Researcher: A lone tryptophan sits in a loop at the site on our target, a methyltransferase family protein from Thermodesulfobacteriota.

The target sequence is: MIRQNKKPIAAGKSSFDLIEPEKLFAALQLEKDVILLDAACGRGAYALAAAEYIKAPGRIYAVDLWAEGITFLQKEACHRQLPQIVPRVADLRELPLPDASVDICLLATVLHDLVQDGCEQKALQEICRVLKPDGRLVVIEFHKIDGPPGPPKEVRLSPDELAGILCSYGFTLLKMEDVGPFNYSAIFGR

The starting minibinder, 63 residues long, is: MRFDDPRAQEALERLREAAAAQKNPENPEGVLSYEAGPYLDGFPDLRRRVVRVVLDEVEAAAR

The two are predicted to dock like this:
């Protein structure tokens, strides 16, 4: 593994520990037959939580470069009998999914890393490619306040900065809400 | 409480430091769980137990 700026997501940290899941899922209103992509899923905390709502034939594709995190999720999904979760080792810049195949893409506390590393363009283009025309991109990020928890304030994306970036790639902001004391979610249309 | 596992001992020390440095008192259990991840991710029962110890210390100090 190349030790640049895209090493494994968060080395075991998940913002799912910080957010209020009921606020997130109330905003998402997941239907049972949704096709969801958990982009840069880590150990899959968001994917596992979404599986309470999404059932086969719906699907939760969970991708990350961190092979150990994907292996963990594979075992956990098998143990909990969650066949809707499909973990795969993949780079966000080359998603292993067809064009227009995904209803919702979740990007949870990853975009600030992609921006810091200069990787956001290719990743966002791939996300746009796999999203259906009426699909939605859901971005969860840290408010631009001093930590801990979370990354240094300087690398955080304020709601305005986040909207500016995503709109520059053709996404349309639909909704912006707090999903915990440290985090907000932003929902974009394609 | 003592743990024999060296990963738990390291996590315990780091969580106590994180709790002492935390400026925002909201969601202390979630913050501790989040901070424990690098040390105990893959050991969910051990993580929960270590977090509980530090959380109890934080709650006791707040009284």
């Amino acid at each position: 593994m190349i030790r640049q700026n895209k090493k494994p997501i968060a080395a075991g940290k998940s913002s799912f520990d910080l957010i209020e899941p009921e606020k997130l899922f109330a905003a998402l209103q997941l239907e049972k037959d949704v096709i969801l992509l958990d982009a840069a899923c880590g150990r899959g905390a968001y994917a596992l939580a979404a599986a309470e709502y999404i059932k086969a034939p719906g699907r939760i594709y969970a991708v990350d470069l961190w092979a150990e995190g994907i292996t963990f999720l594979q075992k956990e999904a098998c143990h909990r009998q969650l066949p809707q979760i499909v973990p795969r080792v993949a780079d966000l810049r080359e998603l292993p999914l067809p064009d227009a195949s995904v209803d919702i893409c979740l990007l949870a506390t990853v975009l600030h890393d992609l921006v810091q590393d200069g990787c956001e363009q290719k990743a966002l283009q791939e996300i746009c490619r796999v999203l259906k025309p009426d699909g939605r991109l859901v971005v969860i990020e840290f408010h631009k306040i001093d930590g801990p928890p979370g990354p240094p304030k300087e690398v955080r994306l304020s709601p305005d900065e986040l909207a500016g970036i995503l709109c520059s790639y053709g996404f349309t902001l639909l909704k912006m809400e707090d999903v915990g004391p440290f985090n907000y979610s932003a929902i974009f249309g394609r | 409480m003592r743990f024999d596992d060296p990963r738990a001992q390291e996590a315990l020390e780091r969580l106590r430091e994180a709790a002492a440095a935390q400026k925002n008192p909201e969601n202390p259990e979630g913050v501790l769980s989040y901070e424990a991840g690098p040390y105990l991710d893959g050991f969910p029962d051990l993580r929960r137990r270590v977090v509980r110890v530090v959380l109890d210390e934080v709650e006791a100090a707040a009284r």

Modeller: The structures here are computed, so every effect on binding is a prediction rather than a measurement.

Researcher: All swaps are in the binder. Which is predicted to bind more tightly, the start or a mutant with serine in place of Gln22 and glycine in place of Pro38?

Modeller: The mutant, which becomes the running best. Loop residue 22 still only grazes target Pro148. In helix 2, Pro38 rested against target Lys13, whereas glycine just brushes target Ile9 and Gly12. Binder Ala18 and Ala21 now meet target Pro148, and binder Lys23 pairs with target Asp146, though links to target Asp17 and Leu18 go. Smaller residues may let the binder settle differently, but neither swap is isolated.

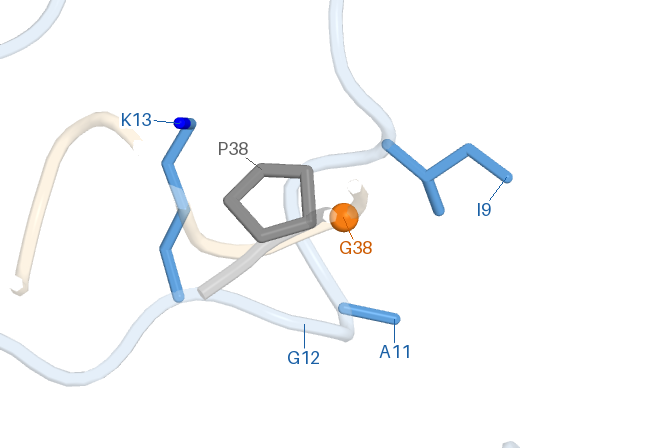
Glycine in place of Pro38 near target Ile9, Gly12 and Lys13, with the old residue gray, the new orange and the target blue. Each close-up shows one of several predicted models, with close polar atoms joined by dashes; only those that persist from model to model count as bonds in the text.

Researcher: Is predicted binding preserved, improved or reduced with leucine in place of Ala18 and proline in place of Leu40?

Modeller: Reduced. Position 18 in helix 1 still touches target Pro148, and loop position 40 has no lasting contact either way. Yet binder Ala21, Lys23 and Asn24 lose their holds on target Pro148, Asp146 and Phe182, respectively. Either swap could be responsible.

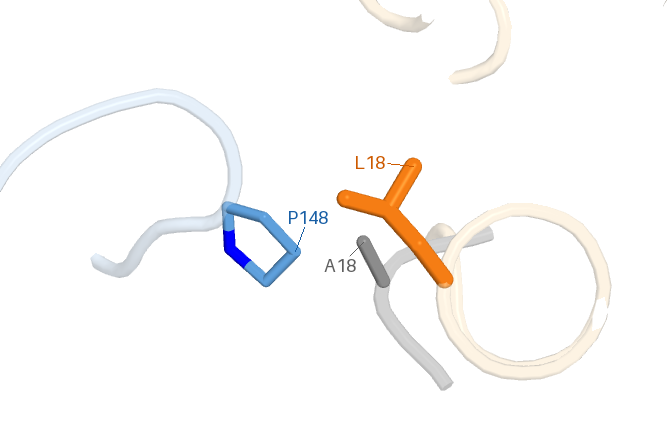
Leucine in place of Ala18, beside target Pro148.

Researcher: Is modelled binding lost with leucine in place of Ala18 and histidine in place of Asn24?

Modeller: Yes, it declines. In the loop, histidine keeps asparagine's contact with target Phe182 and adds a hydrogen bond to the target's Asp146 backbone. However, binder Ala21 and Lys23 again lose their partners, and binder Glu35 loses a backbone hydrogen bond to target Lys13. Those losses may outweigh the gains here and elsewhere.

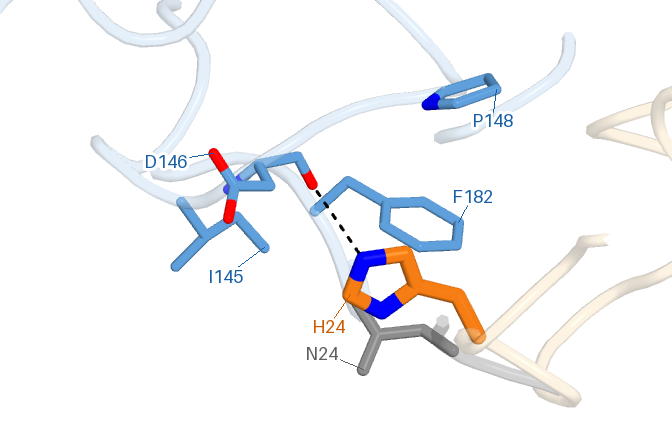
Histidine in place of Asn24, among target Ile145, Asp146 and Phe182.

Researcher: Take leucine in place of Ala18, histidine in place of Asn24 and glutamine in place of Val31. Is that a stronger predicted binder than the running best?

Modeller: Yes, stronger, and all three carry forward. Only Gln31 separates this mutant from the previous one, so it makes the difference in this setting. It lies in helix 2 against target Pro149 and Phe182, as valine did, so its own contacts don't explain why. It may help seat the binder's loop, where His24 now also reaches target Ile145 and Ser22 hydrogen-bonds to the target's Pro148 backbone.

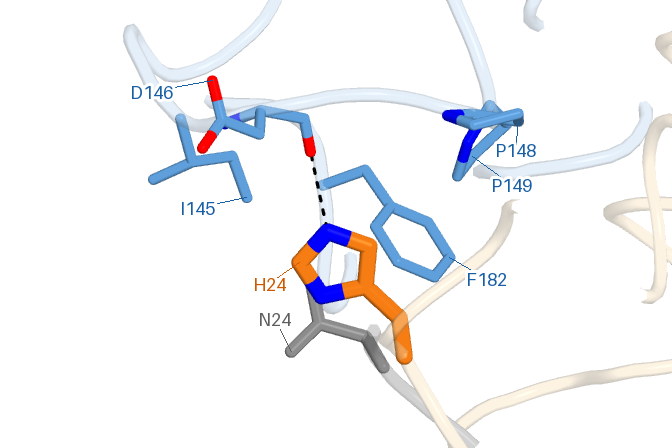
Histidine in place of Asn24, with target Ile145, Asp146, Pro149 and Phe182.

Researcher: Compare the running best with a mutant carrying lysine in place of Leu18, methionine in place of Glu26 and glutamate in place of Tyr34. Which has tighter computed binding?

Modeller: The running best, by far. The mutant cannot be placed reliably. Tyr34 in helix 2 nestled among target Lys13, Ser14, Ser15, Leu18, Phe142 and Gly150, a partly greasy pocket that probably suits a ring better than a charge. Binder Leu18 and Glu26 also leaned on target prolines, so blame may be shared.

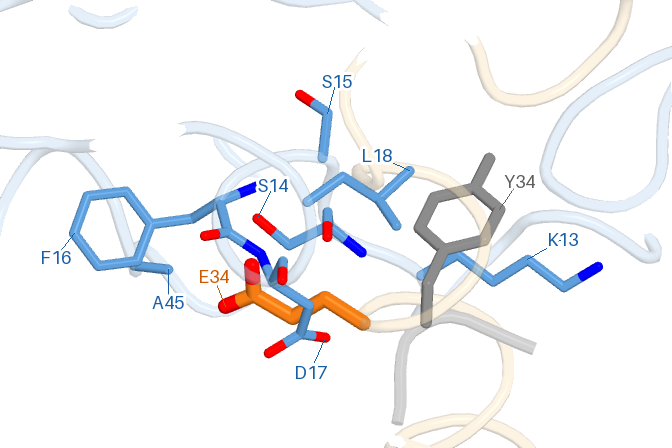
Glutamate in place of Tyr34, laid onto the earlier pose near target Lys13, Ser15 and Leu18.

Researcher: Does predicted binding hold, rise or fall with threonine in place of Ser33 and proline in place of Leu40?

Modeller: It falls sharply, and no trustworthy arrangement emerges. Ser33 in helix 2 touched target Asp17, while binder Leu40 had no steady partner. Both mutants with Pro40 fare badly, suggesting that proline's constrained backbone distorts that loop.

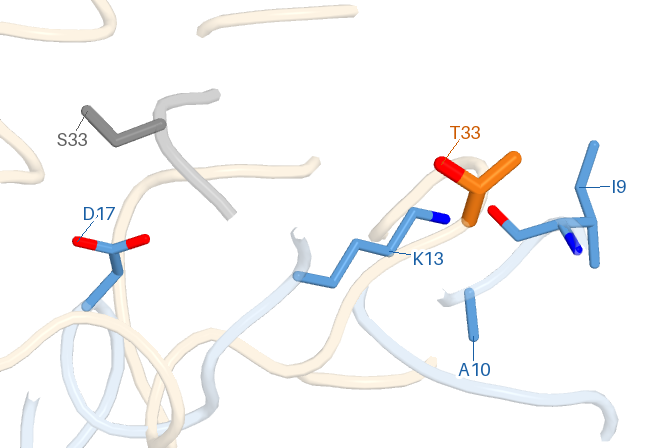
Threonine in place of Ser33, overlaid on the earlier pose near target Lys13 and Asp17.

Researcher: Is binding expected to suffer with proline in place of Asp4 and threonine in place of Ser33?

Modeller: No, it is predicted to gain, and both swaps join the running best. Threonine meets target Asp17 as serine did, and loop position 4 has no regular contact before or after, so the contacts leave this unexplained. It does strengthen the suspicion against Pro40.

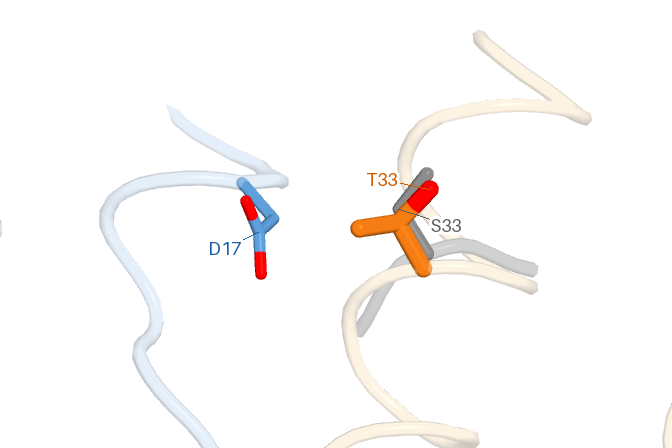
Threonine in place of Ser33, beside target Asp17.

Researcher: Do asparagine in place of Ser22 and aspartate in place of Arg47 make a stronger modelled binder?

Modeller: No, a much weaker one, with its placement uncertain. Binder Ser22 hydrogen-bonded to the target's Pro148 backbone, where asparagine may fit poorly. Arg47 in helix 3 sat near target Arg43, so reversing its charge looks attractive, but no benefit shows in this pairing.

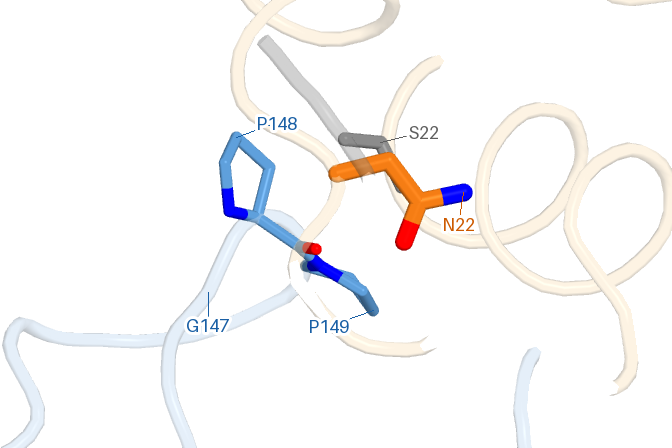
Asparagine in place of Ser22, laid onto the earlier pose by target Gly147, Pro148 and Pro149.

Researcher: Which should bind more tightly in the predictions, the running best or a mutant with asparagine in place of His24 and valine in place of Gly38?

Modeller: The running best, by a wide margin. Asparagine hydrogen-bonds to the target backbone at Asp146 and Pro148 and keeps target Phe182, but lacks histidine's contact with target Ile145. Valine presses on target Lys13, which glycine only skimmed. Lost ring packing or crowding could be the cause, and the extra hydrogen bond doesn't compensate.

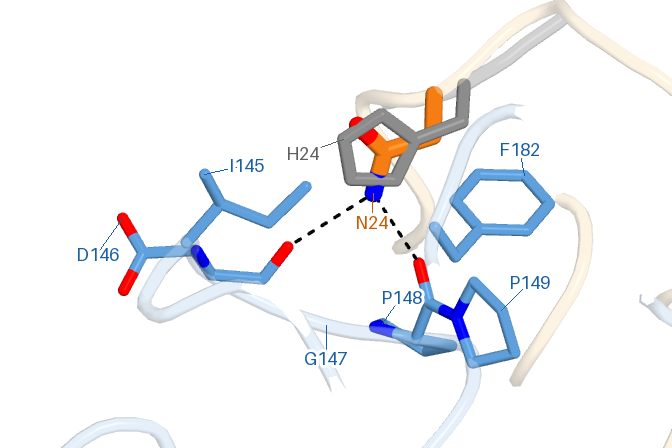
Asparagine in place of His24, among target Ile145, Asp146, Pro148 and Phe182.

Researcher: Is computed binding preserved, improved or reduced with proline in place of His24, leucine in place of Thr33 and glutamate in place of Asp41?

Modeller: Greatly reduced, with no dependable complex to inspect. Proline cannot donate histidine's hydrogen bond, and leucine brings bulk beside target Asp17. The binder's loop residue Asp41 formed salt bridges with target Lys7 and Arg43; glutamate keeps the charge but reaches farther. Any of these could hurt.

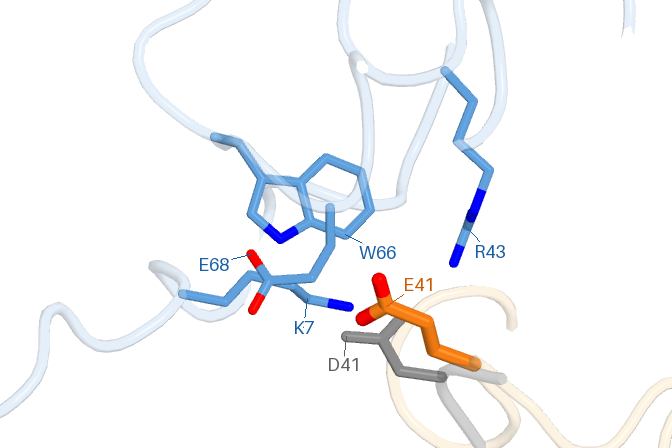
Glutamate in place of Asp41, overlaid on the earlier pose near target Lys7, Arg43 and Trp66.

Researcher: Is predicted binding lost with methionine in place of Asn27 and alanine in place of Gly30?

Modeller: Yes, it declines steeply. Loop residue 27 trades a hydrogen bond to the target's Asp17 backbone for packing against target Leu18 and Pro181. Position 30 in helix 2 remains a glancing contact. The binder shifts and its Thr33 leaves target Asp17, so the hydrogen bond may have helped position that helix.

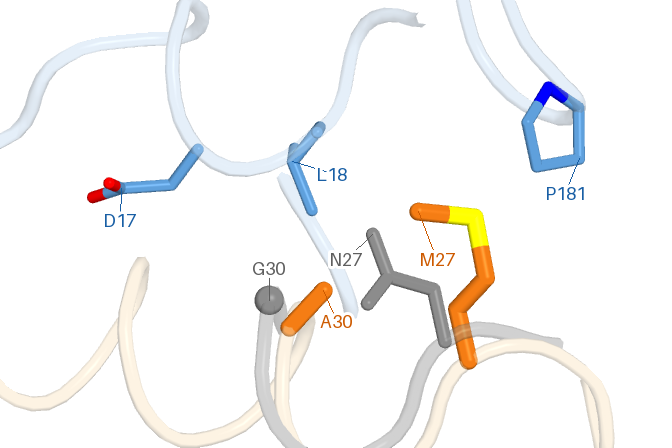
Methionine in place of Asn27 and alanine in place of Gly30, near target Asp17, Leu18 and Pro181.

Researcher: Is a mutant with serine in place of Tyr34 and phenylalanine in place of Asp41 expected to bind more strongly?

Modeller: No, far more weakly, and its position is unresolved. Serine is probably too small to fill the tyrosine pocket, and phenylalanine cannot form salt bridges with target Lys7 and Arg43. Their separate costs are unknown.

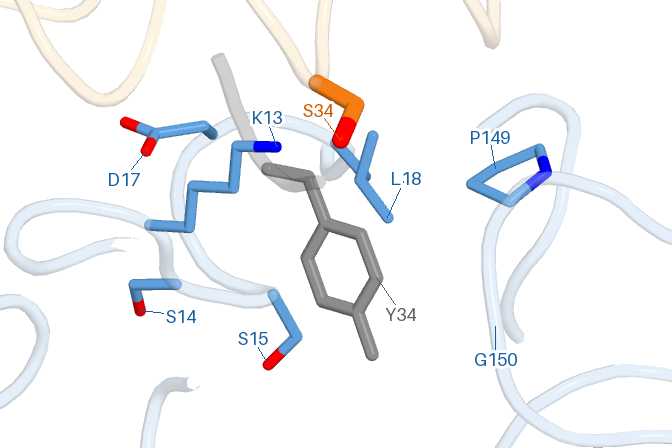
Serine in place of Tyr34, near target Lys13, Ser15, Leu18 and Gly150.

Researcher: Consider glutamine in place of Ala21, tyrosine in place of Lys23 and leucine in place of Tyr34. Is this mutant or the running best the tighter predicted binder?

Modeller: The running best, by a long way; the mutant finds no convincing fit. Ala21 in helix 1 sat against target Pro148, which the binder's loop residue Lys23 grazed, so bulkier replacements may crowd it. Leucine is greasy but lacks tyrosine's flat ring and hydroxyl, hinting that greasiness alone is insufficient at 34.

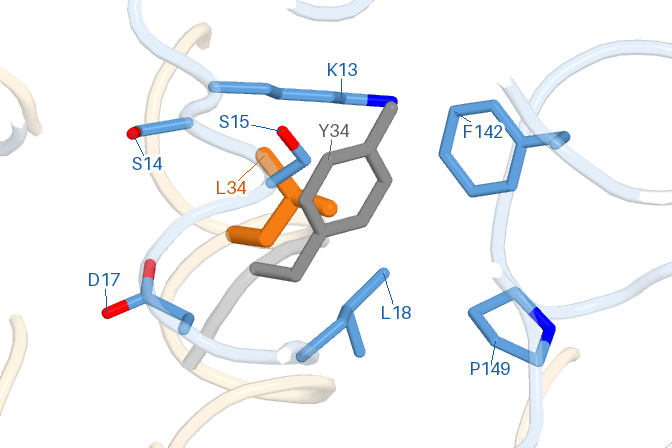
Leucine in place of Tyr34, laid onto the earlier pose among target Lys13, Leu18 and Phe142.

Researcher: Does modelled binding hold, improve or drop with serine in place of Glu26, valine in place of Gly37 and phenylalanine in place of Arg47?

Modeller: It drops heavily, leaving no reliable geometry. Gly37 in helix 2 lay just within reach of target Lys7, Gly12, Lys13 and Arg43, so valine may lack room. Shortening binder Glu26 could sacrifice contact with target Pro181, and phenylalanine's effect near target Arg43 is unclear.

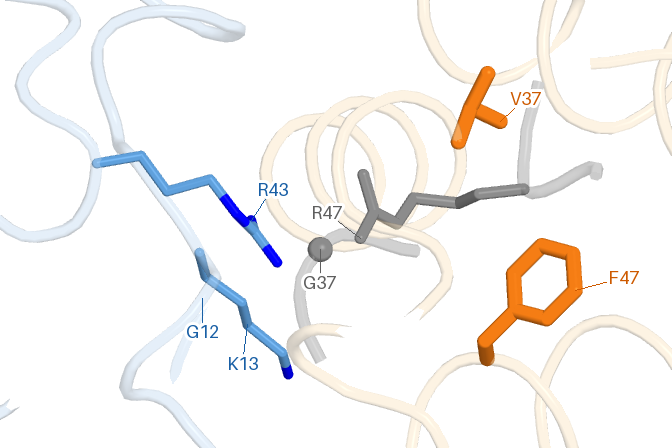
Valine in place of Gly37 and phenylalanine in place of Arg47, overlaid on the earlier pose near target Gly12, Lys13 and Arg43.

Researcher: Is computed binding lost with glutamine in place of Leu18, glutamine in place of Asp41 and tyrosine in place of Arg47?

Modeller: Yes, it declines greatly, and where the binder sits is uncertain. Neutral glutamine cannot reproduce aspartate's salt bridges to target Lys7 and Arg43, a plausible cost. The swaps beside target Pro148 and in helix 3 may contribute too.

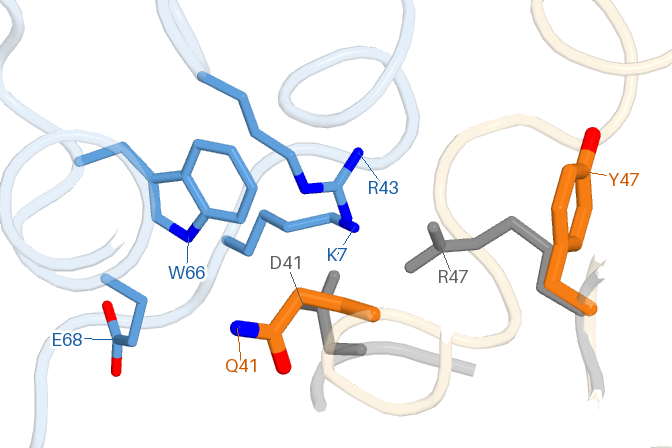
Glutamine in place of Asp41 and tyrosine in place of Arg47, laid onto the earlier pose near target Lys7, Arg43 and Trp66.

Researcher: Do valine in place of Leu18 and leucine in place of Gly38 give a stronger predicted binder?

Modeller: No, a weaker one. Valine retains the contact with target Pro148, and leucine leans on target Ile9, which glycine only brushed. The contacts show no clear cause, though the result fits a preference for glycine at 38.

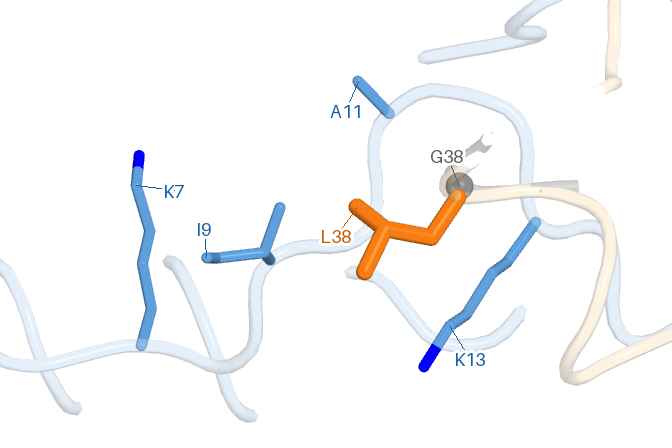
Leucine in place of Gly38, near target Lys7, Ile9 and Lys13.

Researcher: Is expected binding preserved, improved or reduced with serine in place of Thr33 and serine in place of Asp41?

Modeller: Reduced. Position 33 still meets target Asp17. Position 41 exchanges its salt bridges to target Lys7 and Arg43 for a backbone hydrogen bond with that arginine. Losing the charge is the likelier cause, though it isn't isolated.

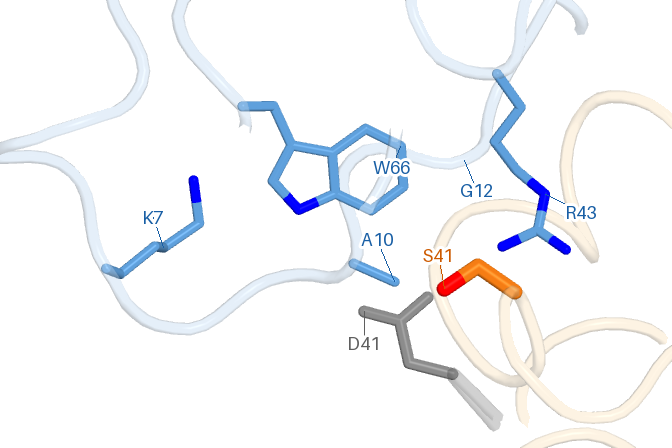
Serine in place of Asp41, near target Lys7, Arg43 and Trp66.

Researcher: With threonine in place of Ser22, aspartate in place of His24 and glycine in place of Glu26, which is modelled to bind more tightly, mutant or running best?

Modeller: The running best, by a large margin. The binder moves: position 22 lets go of target Pro148, position 24 leaves target Ile145, Asp146 and Phe182, and position 26 now merely skims target Pro181. The loop seems to work as a unit.

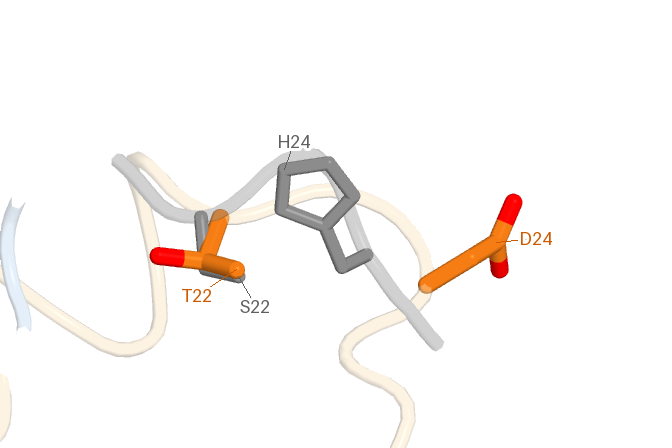
Aspartate in place of His24 and threonine in place of Ser22, with the old binder laid onto the new pose.

Researcher: Which design comes out best overall?

Modeller: The one carrying Pro4, Leu18, Ser22, His24, Gln31, Thr33 and Gly38. It is predicted to bind far better than the start, with a confidently modelled interface.

Its sequence is: MRFPDPRAQEALERLRELAAASKHPENPEGQLTYEAGGYLDGFPDLRRRVVRVVLDEVEAAAR

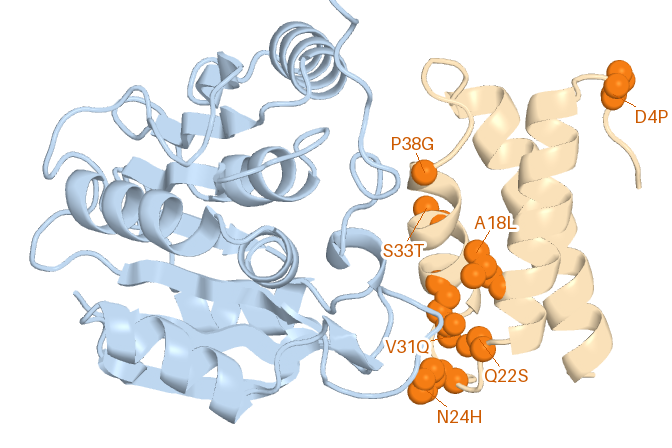
The whole final complex, with the target pale blue, the binder pale orange and side chains that differ from the start as orange spheres.

Researcher: What does this target want from a binder?

Modeller: The predictions favor tyrosine at 34, in the pocket by target Leu18 and Phe142, and aspartate at 41, paired with target Lys7 and Arg43. Against target Pro148, Pro149 and Phe182, they favor nonpolar packing from binder Leu18 and Ala21 together with Gln31. They also favor polar side chains that hydrogen-bond to the target's backbone: binder Ser22, Asn27 and His24, whose ring packs as well. Binder Glu26 and Thr33 add packing, and Glu35 pairs with target Lys13.

They disfavor proline at 40, larger residues at glycines 30, 37 and 38, and giving up the ring at 24 or 34 or the charge at 41. Because the swaps come in groups, most of these preferences remain inferences.